The target is a tautomerase family protein from Nocardiaceae.

Target sequence: MPIIAVSLIEGRDPDTIRRLQDALHDAAVRTLGVPEDTVKVIIRPIPPELWCSGGETIAERRQRETIA

Starting minibinder sequence: SNQLVFTVDSKGRSLPDTYARFAGDNRRNRLTADGRLELRGKARREAPRQLAAFARAATPDLAPFLRPGEEAKVELTVD

Folding the sequences together gives this model.
Amino acid sequence: MPIIAVSLIEGRDPDTIRRLQDALHDAAVRTLGVPEDTVKVIIRPIPPELWCSGGETIAERRQRETIA
Amino acid sequence: SNQLVFTVDSKGRSLPDTYARFAGDNRRNRLTADGRLELRGKARREAPRQLAAFARAATPDLAPFLRPGEEAKVELTVD
Repeated sequence: MPIIAVSLIEGRDPDTIRRLQDALHDAAVRTLGVPEDTVKVIIRPIPPELWCSGGETIAERRQRETIA
Repeated sequence: SNQLVFTVDSKGRSLPDTYARFAGDNRRNRLTADGRLELRGKARREAPRQLAAFARAATPDLAPFLRPGEEAKVELTVD
């Protein structure tokens, strides 16, 4: 019933993502008063070139901050 | 259904003026940076409080996974 979707920049390894999923699951159970088996957590990793903020992508920021 | 959308940064802040939608509500609800939901209209008070409590709990849990200058967008939907 509760669905939690998180969008964040890609690049984390699978066990880091799993720890994030577990943390969000636990927060939902603690605060929403729902059965554990009703909670869905969906992680949406976003390529840095597809996340644009203030006219600058994360990819452009990383390149600006590192000379390649 | 009830929906809350907010953004978390690496310093554990929720961005203000994200939105919340609650069924049957004529409202200008807003989420404060500390995770409180300022409610207007006929919103069911228990459901908005639970969603705000989720934002307060999830924000410090999510922040350590973010690099400086990065954000995570969180969408919570409850039927």

Every structure and binding outcome here was predicted by computation, and none was measured in an experiment.

The first variant combined two binder mutations, L51N and K73Y. L51, on the binder's first helix, only grazed target L32, while K73, on its third strand, made a backbone hydrogen bond with target S7. Given this pair, the binder was predicted to bind the target worse, so the starting design remained the baseline.

Y73 kept the backbone bond, but N51 found no lasting contact. Binder Q50 also lost its hydrogen bond to target L32, and binder L62 picked up target L24. A polar asparagine may be a poor neighbour for the target's leucine, though either mutation could have been responsible.

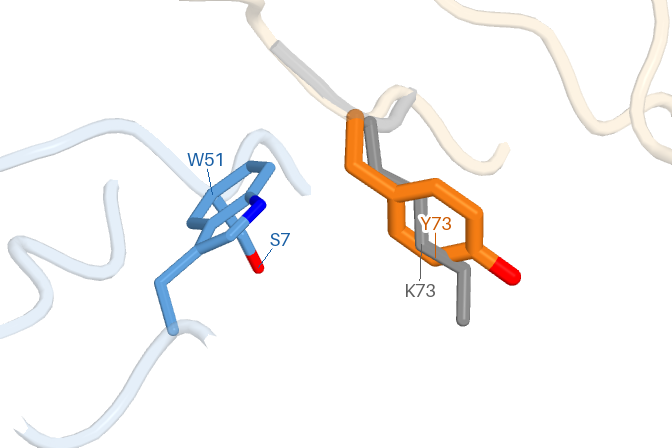
K73Y beside target S7 and W51, with the old side chain in gray, the new one in orange and target residues in blue. Only one of the repeated predictions is pictured each time, with dashes for its possible hydrogen bonds; a bond that most other predictions lack is treated as absent in the text.

E71M changed a binder loop glutamate that brushed target S7, L8 and W51. Here was the deal with this variant: it was predicted to bind about as well as the baseline, and it was not kept. The methionine settled against target W51. Its flexible, nonpolar side chain generally suits an aromatic ring, but this contact apparently added little.

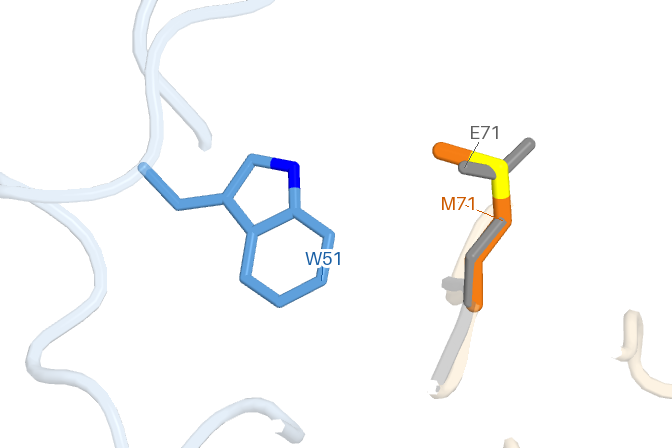
E71M beside target W51.

L51F and K73S returned to the binder leucine that grazed target L32 and the lysine whose backbone paired with target S7. Relative to the baseline, they made an equivalent binder in the prediction, and neither was carried forward. F51 rested against target L32, and S73 preserved the strand pairing. Because that pairing uses backbone atoms, it can plausibly survive very different side chains.

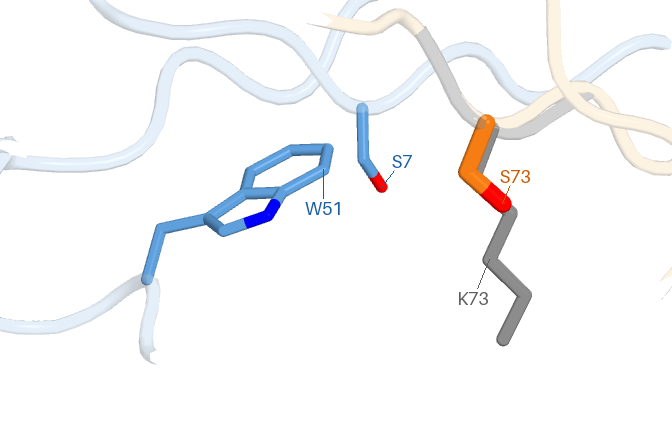
K73S with target S7 and W51.

F54N replaced a phenylalanine on the binder's helix that nestled against target I4, A27 and A28. Against the baseline, it was predicted to leave a poorer binder, and it was dropped.

N54 only skimmed target T31 and L32, and contacts shifted along the helix. Binder Q50 lost its hydrogen bond, while binder A53 and L62 left target T31 and L20, respectively. Instead, binder A58 met target T31, and binder P60 met target A23 and L24. A small polar amide probably could not replace the ring that had seated the helix on this hydrophobic patch.

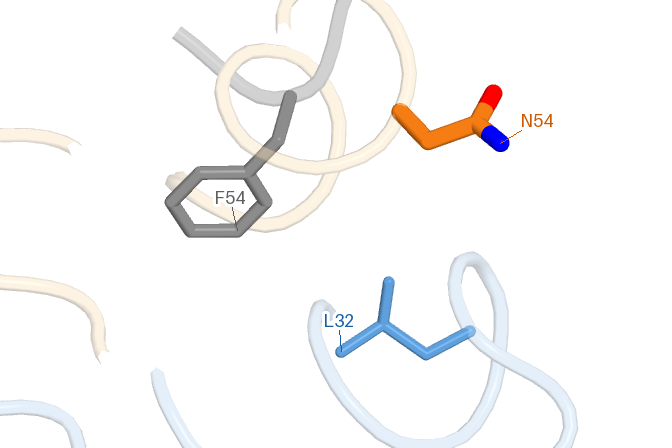
F54N near target L32, with the old binder laid onto the new pose.

D79E lengthened the binder's C-terminal residue, which had only marginal contact with target M1. Predicted binding after the mutation: essentially unchanged, so the baseline stood. E79 was just as loosely associated with target M1, as might be expected from a swap that kept the same charge at the fringe of the interface.

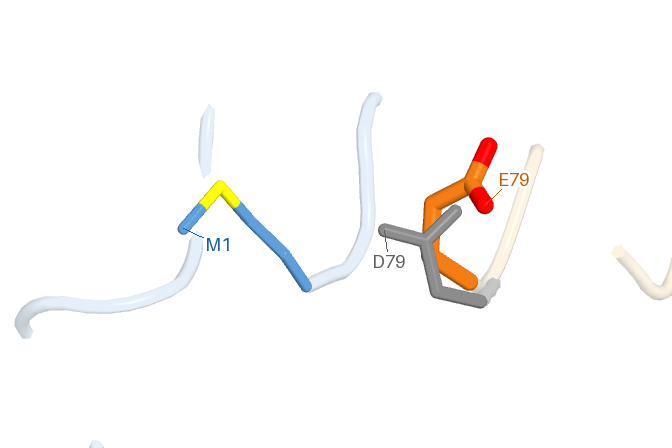
D79E beside target M1.

L62P put a proline in the binder's helix, in place of a leucine that leaned on target L20. With this mutation, the binder was expected to bind the target far worse, and the leucine stayed.

P62 held no stable contact. Binder F65 traded target T16 for L8, binder A57 reached target A27, and binder R67 reached target R12. Proline lacks the backbone NH that a helix uses for hydrogen bonding, so it probably distorted this stretch as well as removing hydrophobic bulk.

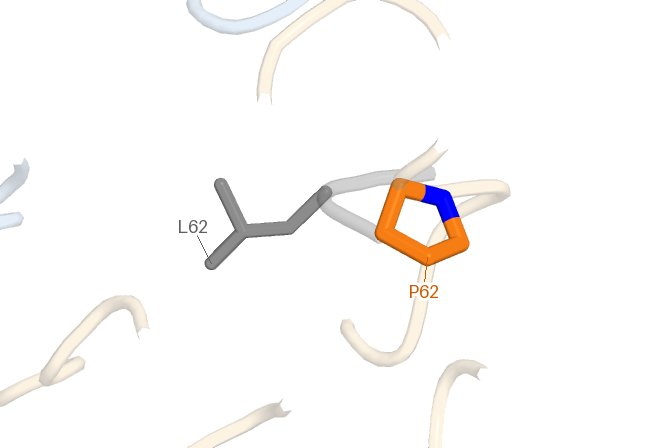
L62P with the old binder laid onto the new pose and no target residue close enough to draw.

Q50D and K73D introduced two acidic residues. On the binder's helix, Q50 had both touched target L32 and hydrogen-bonded to its backbone, while binder K73 paired with target S7. The verdict on this variant was weaker predicted binding, and it was set aside.

D50 still touched target L32 but lost the hydrogen bond. D73 kept its pairing and added contact with target W51. Placing charges against these largely nonpolar side chains may have been costly, although the effects of the two mutations could not be separated.

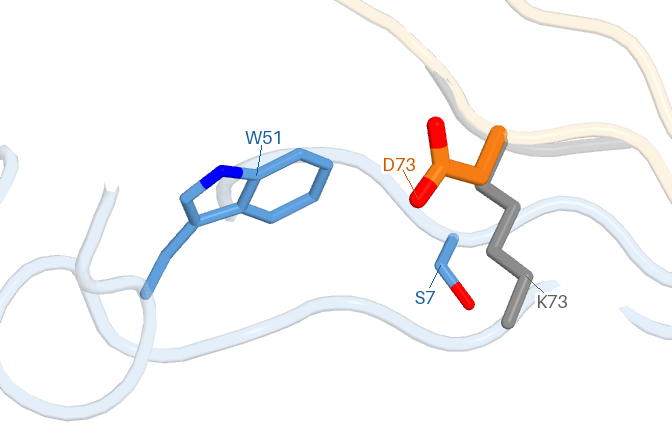
K73D with target S7 and W51.

D61I exchanged an aspartate on the binder's helix, which formed a salt bridge with target R30, for a hydrophobic residue. Relative to the baseline, it made a better predicted binder, and this variant became the new baseline.

I61 lay against A23 and L24 on the target's helix. Elsewhere, binder E70 gained contact with target I58 and lost its salt bridge to target R12. Exposed salt bridges often contribute little because water competes for both charges, so covering a nonpolar patch was probably the more valuable use of this position.

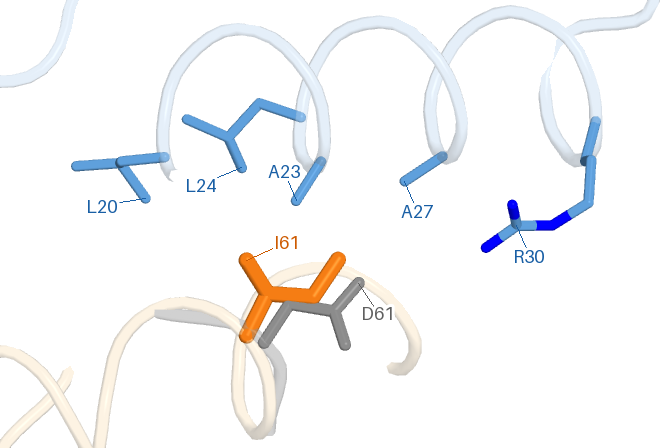
D61I among target L20, A23, L24, A27 and R30.

T18S removed a methyl group from a binder loop residue that had no persistent contact with the target. Against the D61I baseline, it was predicted to give a better binder, and it was carried forward too. S18 made no steady contact either, and binder E70 lost its packing against target I9. The contacts did not explain the gain.

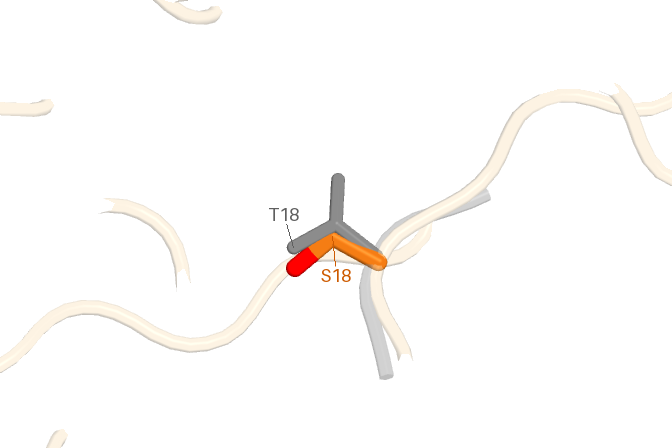
T18S, with no target residue near enough to be shown.

S14I and R44N altered two more binder loop residues, neither in regular contact with the target. Predicted binding after the pair: improved. Both joined D61I and T18S in the baseline.

Neither new side chain engaged the target. Binder E70 regained target I9, while binder E71 lost a contact with target W51. These small shifts offered no clear explanation, and neither mutation could be credited alone.

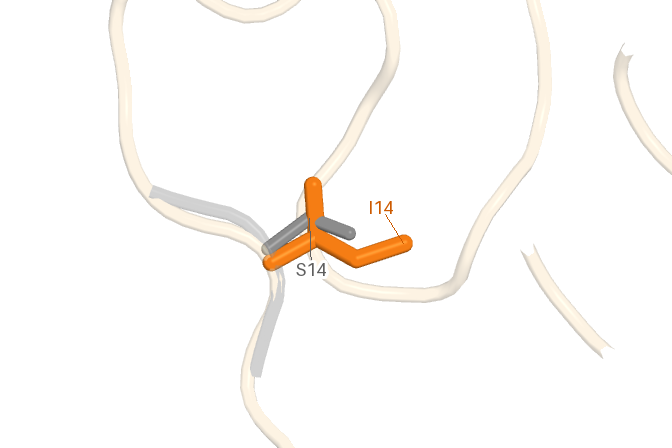
S14I, with no target residue within drawing range.

E75S shortened a residue on the binder's third strand that made a backbone hydrogen bond with target A5 and a salt bridge with target R44. Given this mutation, the binder was expected to bind much as before, so the baseline kept its glutamate. S75 retained the backbone bond and gave up the salt bridge, suggesting that the charge pair contributed little.

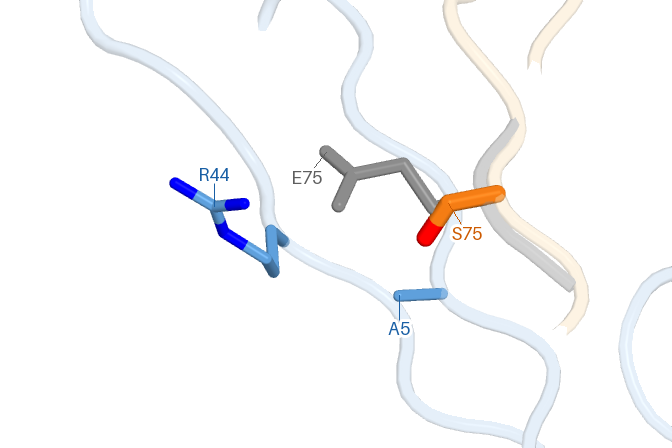
E75S with target A5 and R44.

R67D came together with K73Q. The binder's loop residue R67 lay against target R62, putting two positive charges close together, and binder K73 paired with target S7. This variant came out about level with the baseline in predicted binding and was not adopted.

D67 only brushed target R12, Q73 maintained the pairing, and binder E70 recovered its salt bridge to target R12. The repulsion may have been mild to begin with, or its removal may have been offset by the other changes.

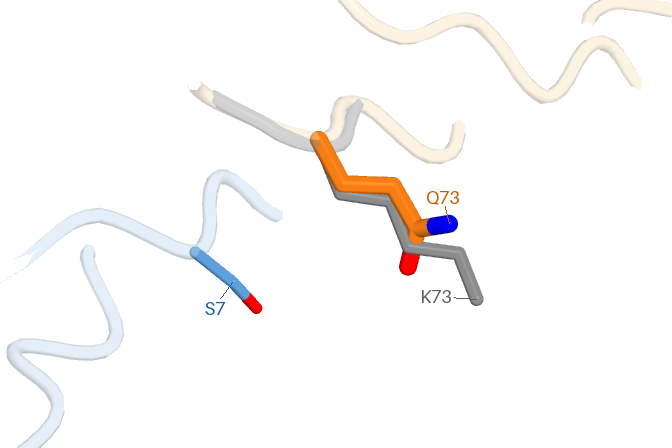
K73Q beside target S7.

L62K put a charged side chain where the binder's helix leucine met target L20. Relative to the baseline, it made a poorer binder in the prediction and was discarded.

K62 made only glancing contact with target V6, L20 and L24. Target R12 formed a salt bridge with binder E70 but also sat near the like charge of binder R67. Lysine is comfortable in a helix, so the likelier problem was its charge in such hydrophobic surroundings.

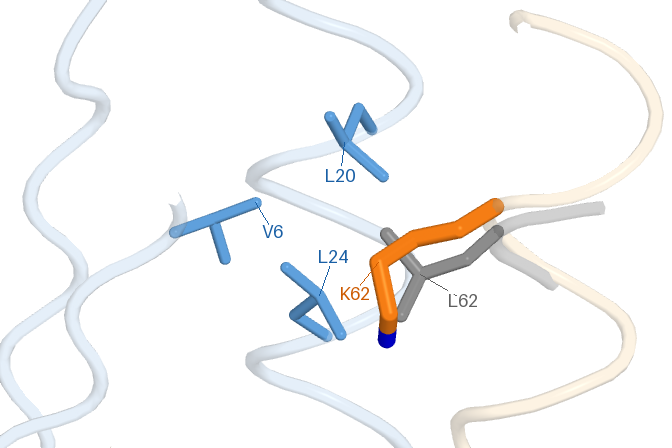
L62K among target V6, L20 and L24.

L76Y enlarged a leucine on the binder's third strand that sat against target P2 and L32. Against the baseline, it was predicted to leave a weaker binder, and it was not kept.

Y76 held both contacts and added target I4. Binder F54 also reached target L32, and binder E70 bridged to target R12. The extra contacts did not account for the decline, but the tyrosine may have paid a price for bringing its hydroxyl into a nonpolar site.

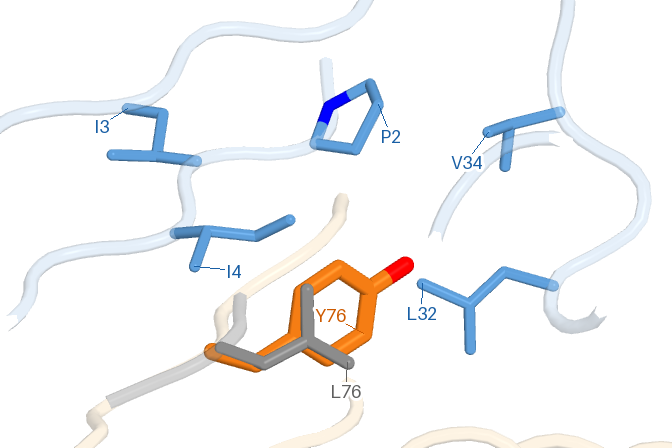
L76Y with target P2, I3, I4, L32 and V34.

Q50M replaced the binder glutamine that touched target L32 and hydrogen-bonded to its backbone. Computed binding after the swap: about the same, leaving the baseline as it was. M50 kept the packing without the hydrogen bond. That bond therefore looked dispensable, and its loss alone was unlikely to explain the earlier setbacks in which it disappeared.

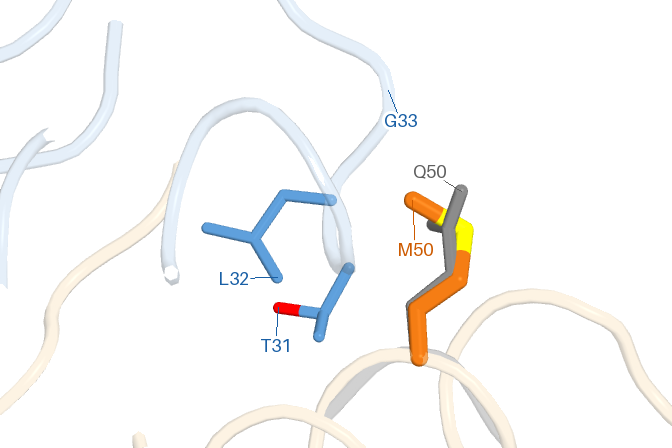
Q50M beside target T31, L32 and G33.

V74I added a carbon to a binder strand residue that rested on target V6. With isoleucine there, the binder was predicted to bind no differently, and the valine stayed. I74 touched the same target residue. Both side chains are hydrophobic, branched and well suited to strands, which probably made them interchangeable.

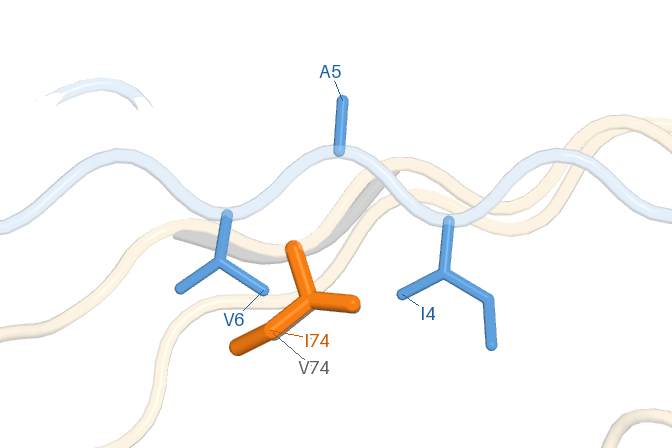
V74I alongside target I4, A5 and V6.

L76F and D79E changed the binder leucine lying against target P2 and L32 and the terminal aspartate that grazed target M1. The upshot for this variant was roughly equal predicted binding, and neither mutation was retained.

F76 contacted target P2, I3, I4 and L32, binder V78 reached target L32, and binder E79 remained peripheral. Since D79E had been neutral in an earlier background, position 76 seemed to tolerate a ring. That supported the idea that tyrosine's hydroxyl had been the trouble.

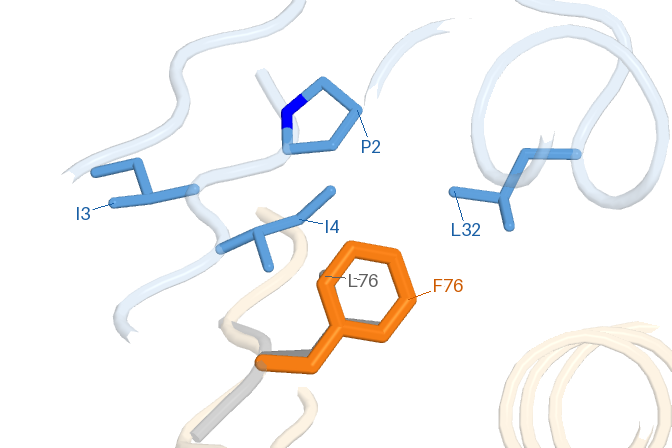
L76F with target P2, I3, I4 and L32.

A58Y placed a large aromatic residue on the binder's helix, where alanine had scarcely reached target L24. Relative to the baseline, it made an equivalent binder by prediction and was left out.

Y58 pressed against target I4, L24 and A27 and hydrogen-bonded to the backbone of target L24. Binder F54 traded target A27 for L32, binder F65 and L76 gained packing on target R12 and I4, respectively, and binder L66 lost target L8. The cost of making room for the ring may have cancelled the value of its contacts.

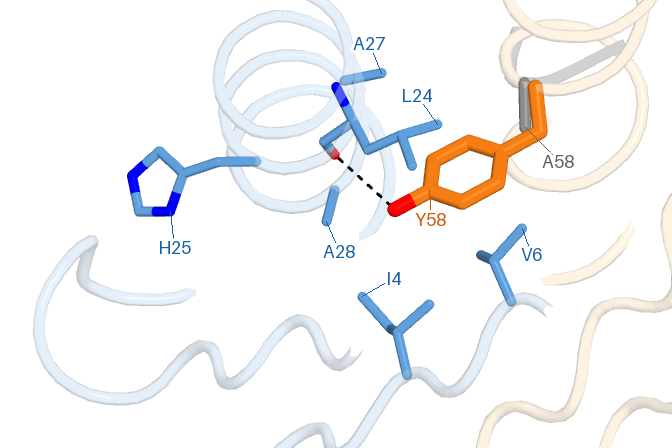
A58Y among target I4, V6, L24, H25, A27 and A28.

L51Y and F65D both lay on the binder's helix. L51 had grazed target L32, while F65 had covered target T16 and L20 and hydrogen-bonded through its backbone to target R12. Against the baseline, the pair was predicted to leave binding about unchanged, and it was not carried forward.

Y51 settled on target L32. D65 kept the backbone bond but lost the packing, and binder L62 and L66 let go of target L20 and L8, respectively, while binder V78 met target P2. The tyrosine may have compensated, or the lost contacts may have mattered less than they appeared to.

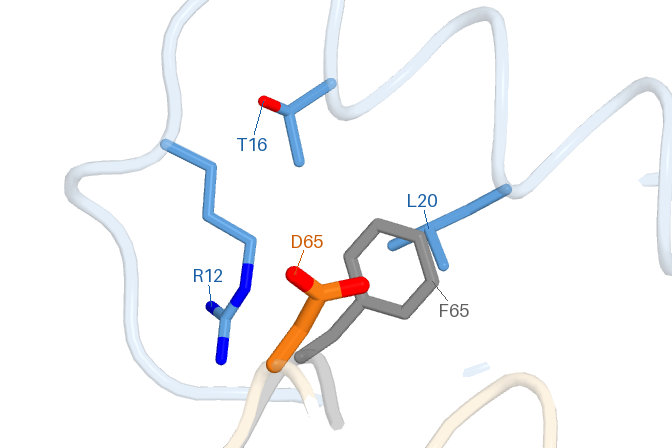
F65D with target R12, T16 and L20.

The best design overall carried S14I, T18S, R44N and D61I. It was predicted to bind far better than the starting design, and its interface was modelled with confidence.

Final sequence: SNQLVFTVDSKGRILPDSYARFAGDNRRNRLTADGRLELRGKANREAPRQLAAFARAATPILAPFLRPGEEAKVELTVD

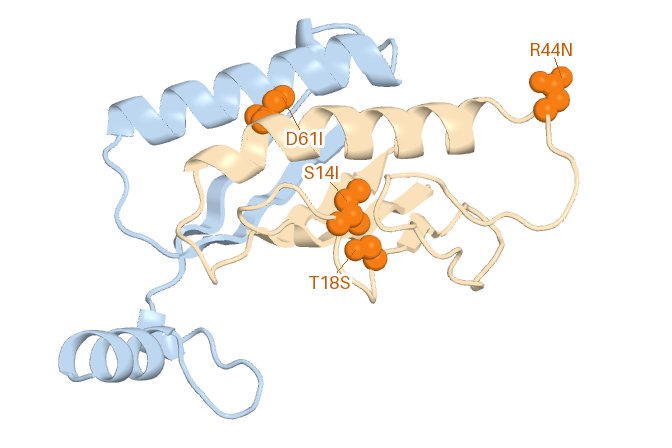
The final complex, with the target in pale blue, the binder in pale orange and the side chains that differ from the start as orange spheres.

For this target, the predictions favored a binder that paired a strand with the target's own and laid a hydrophobic helix face beside it. Binder K73, E75 and T77 bonded through their backbones to target S7, A5 and I3, and that pairing survived the side-chain swaps at 73 and 75. Between them, binder position 74 accepted valine or isoleucine, and position 76 accepted leucine or phenylalanine but fared worse with tyrosine.

On the binder's helix, the predictions favored phenylalanine at 54 against target I4, A27 and A28, isoleucine at 61 against target A23 and L24, and leucine at 62 against target L20. The changes to avoid were a small polar residue at 54, a return to aspartate at 61, and proline or lysine at 62. The pairs L51N with K73Y and Q50D with K73D were also disfavored. The binder's loops did better with S18 and with I14 and N44 together, for reasons the contacts did not reveal. Extra contacts alone were no guarantee of better predicted binding, and the clearest preference was for well-fitting nonpolar side chains over the target's hydrophobic surface.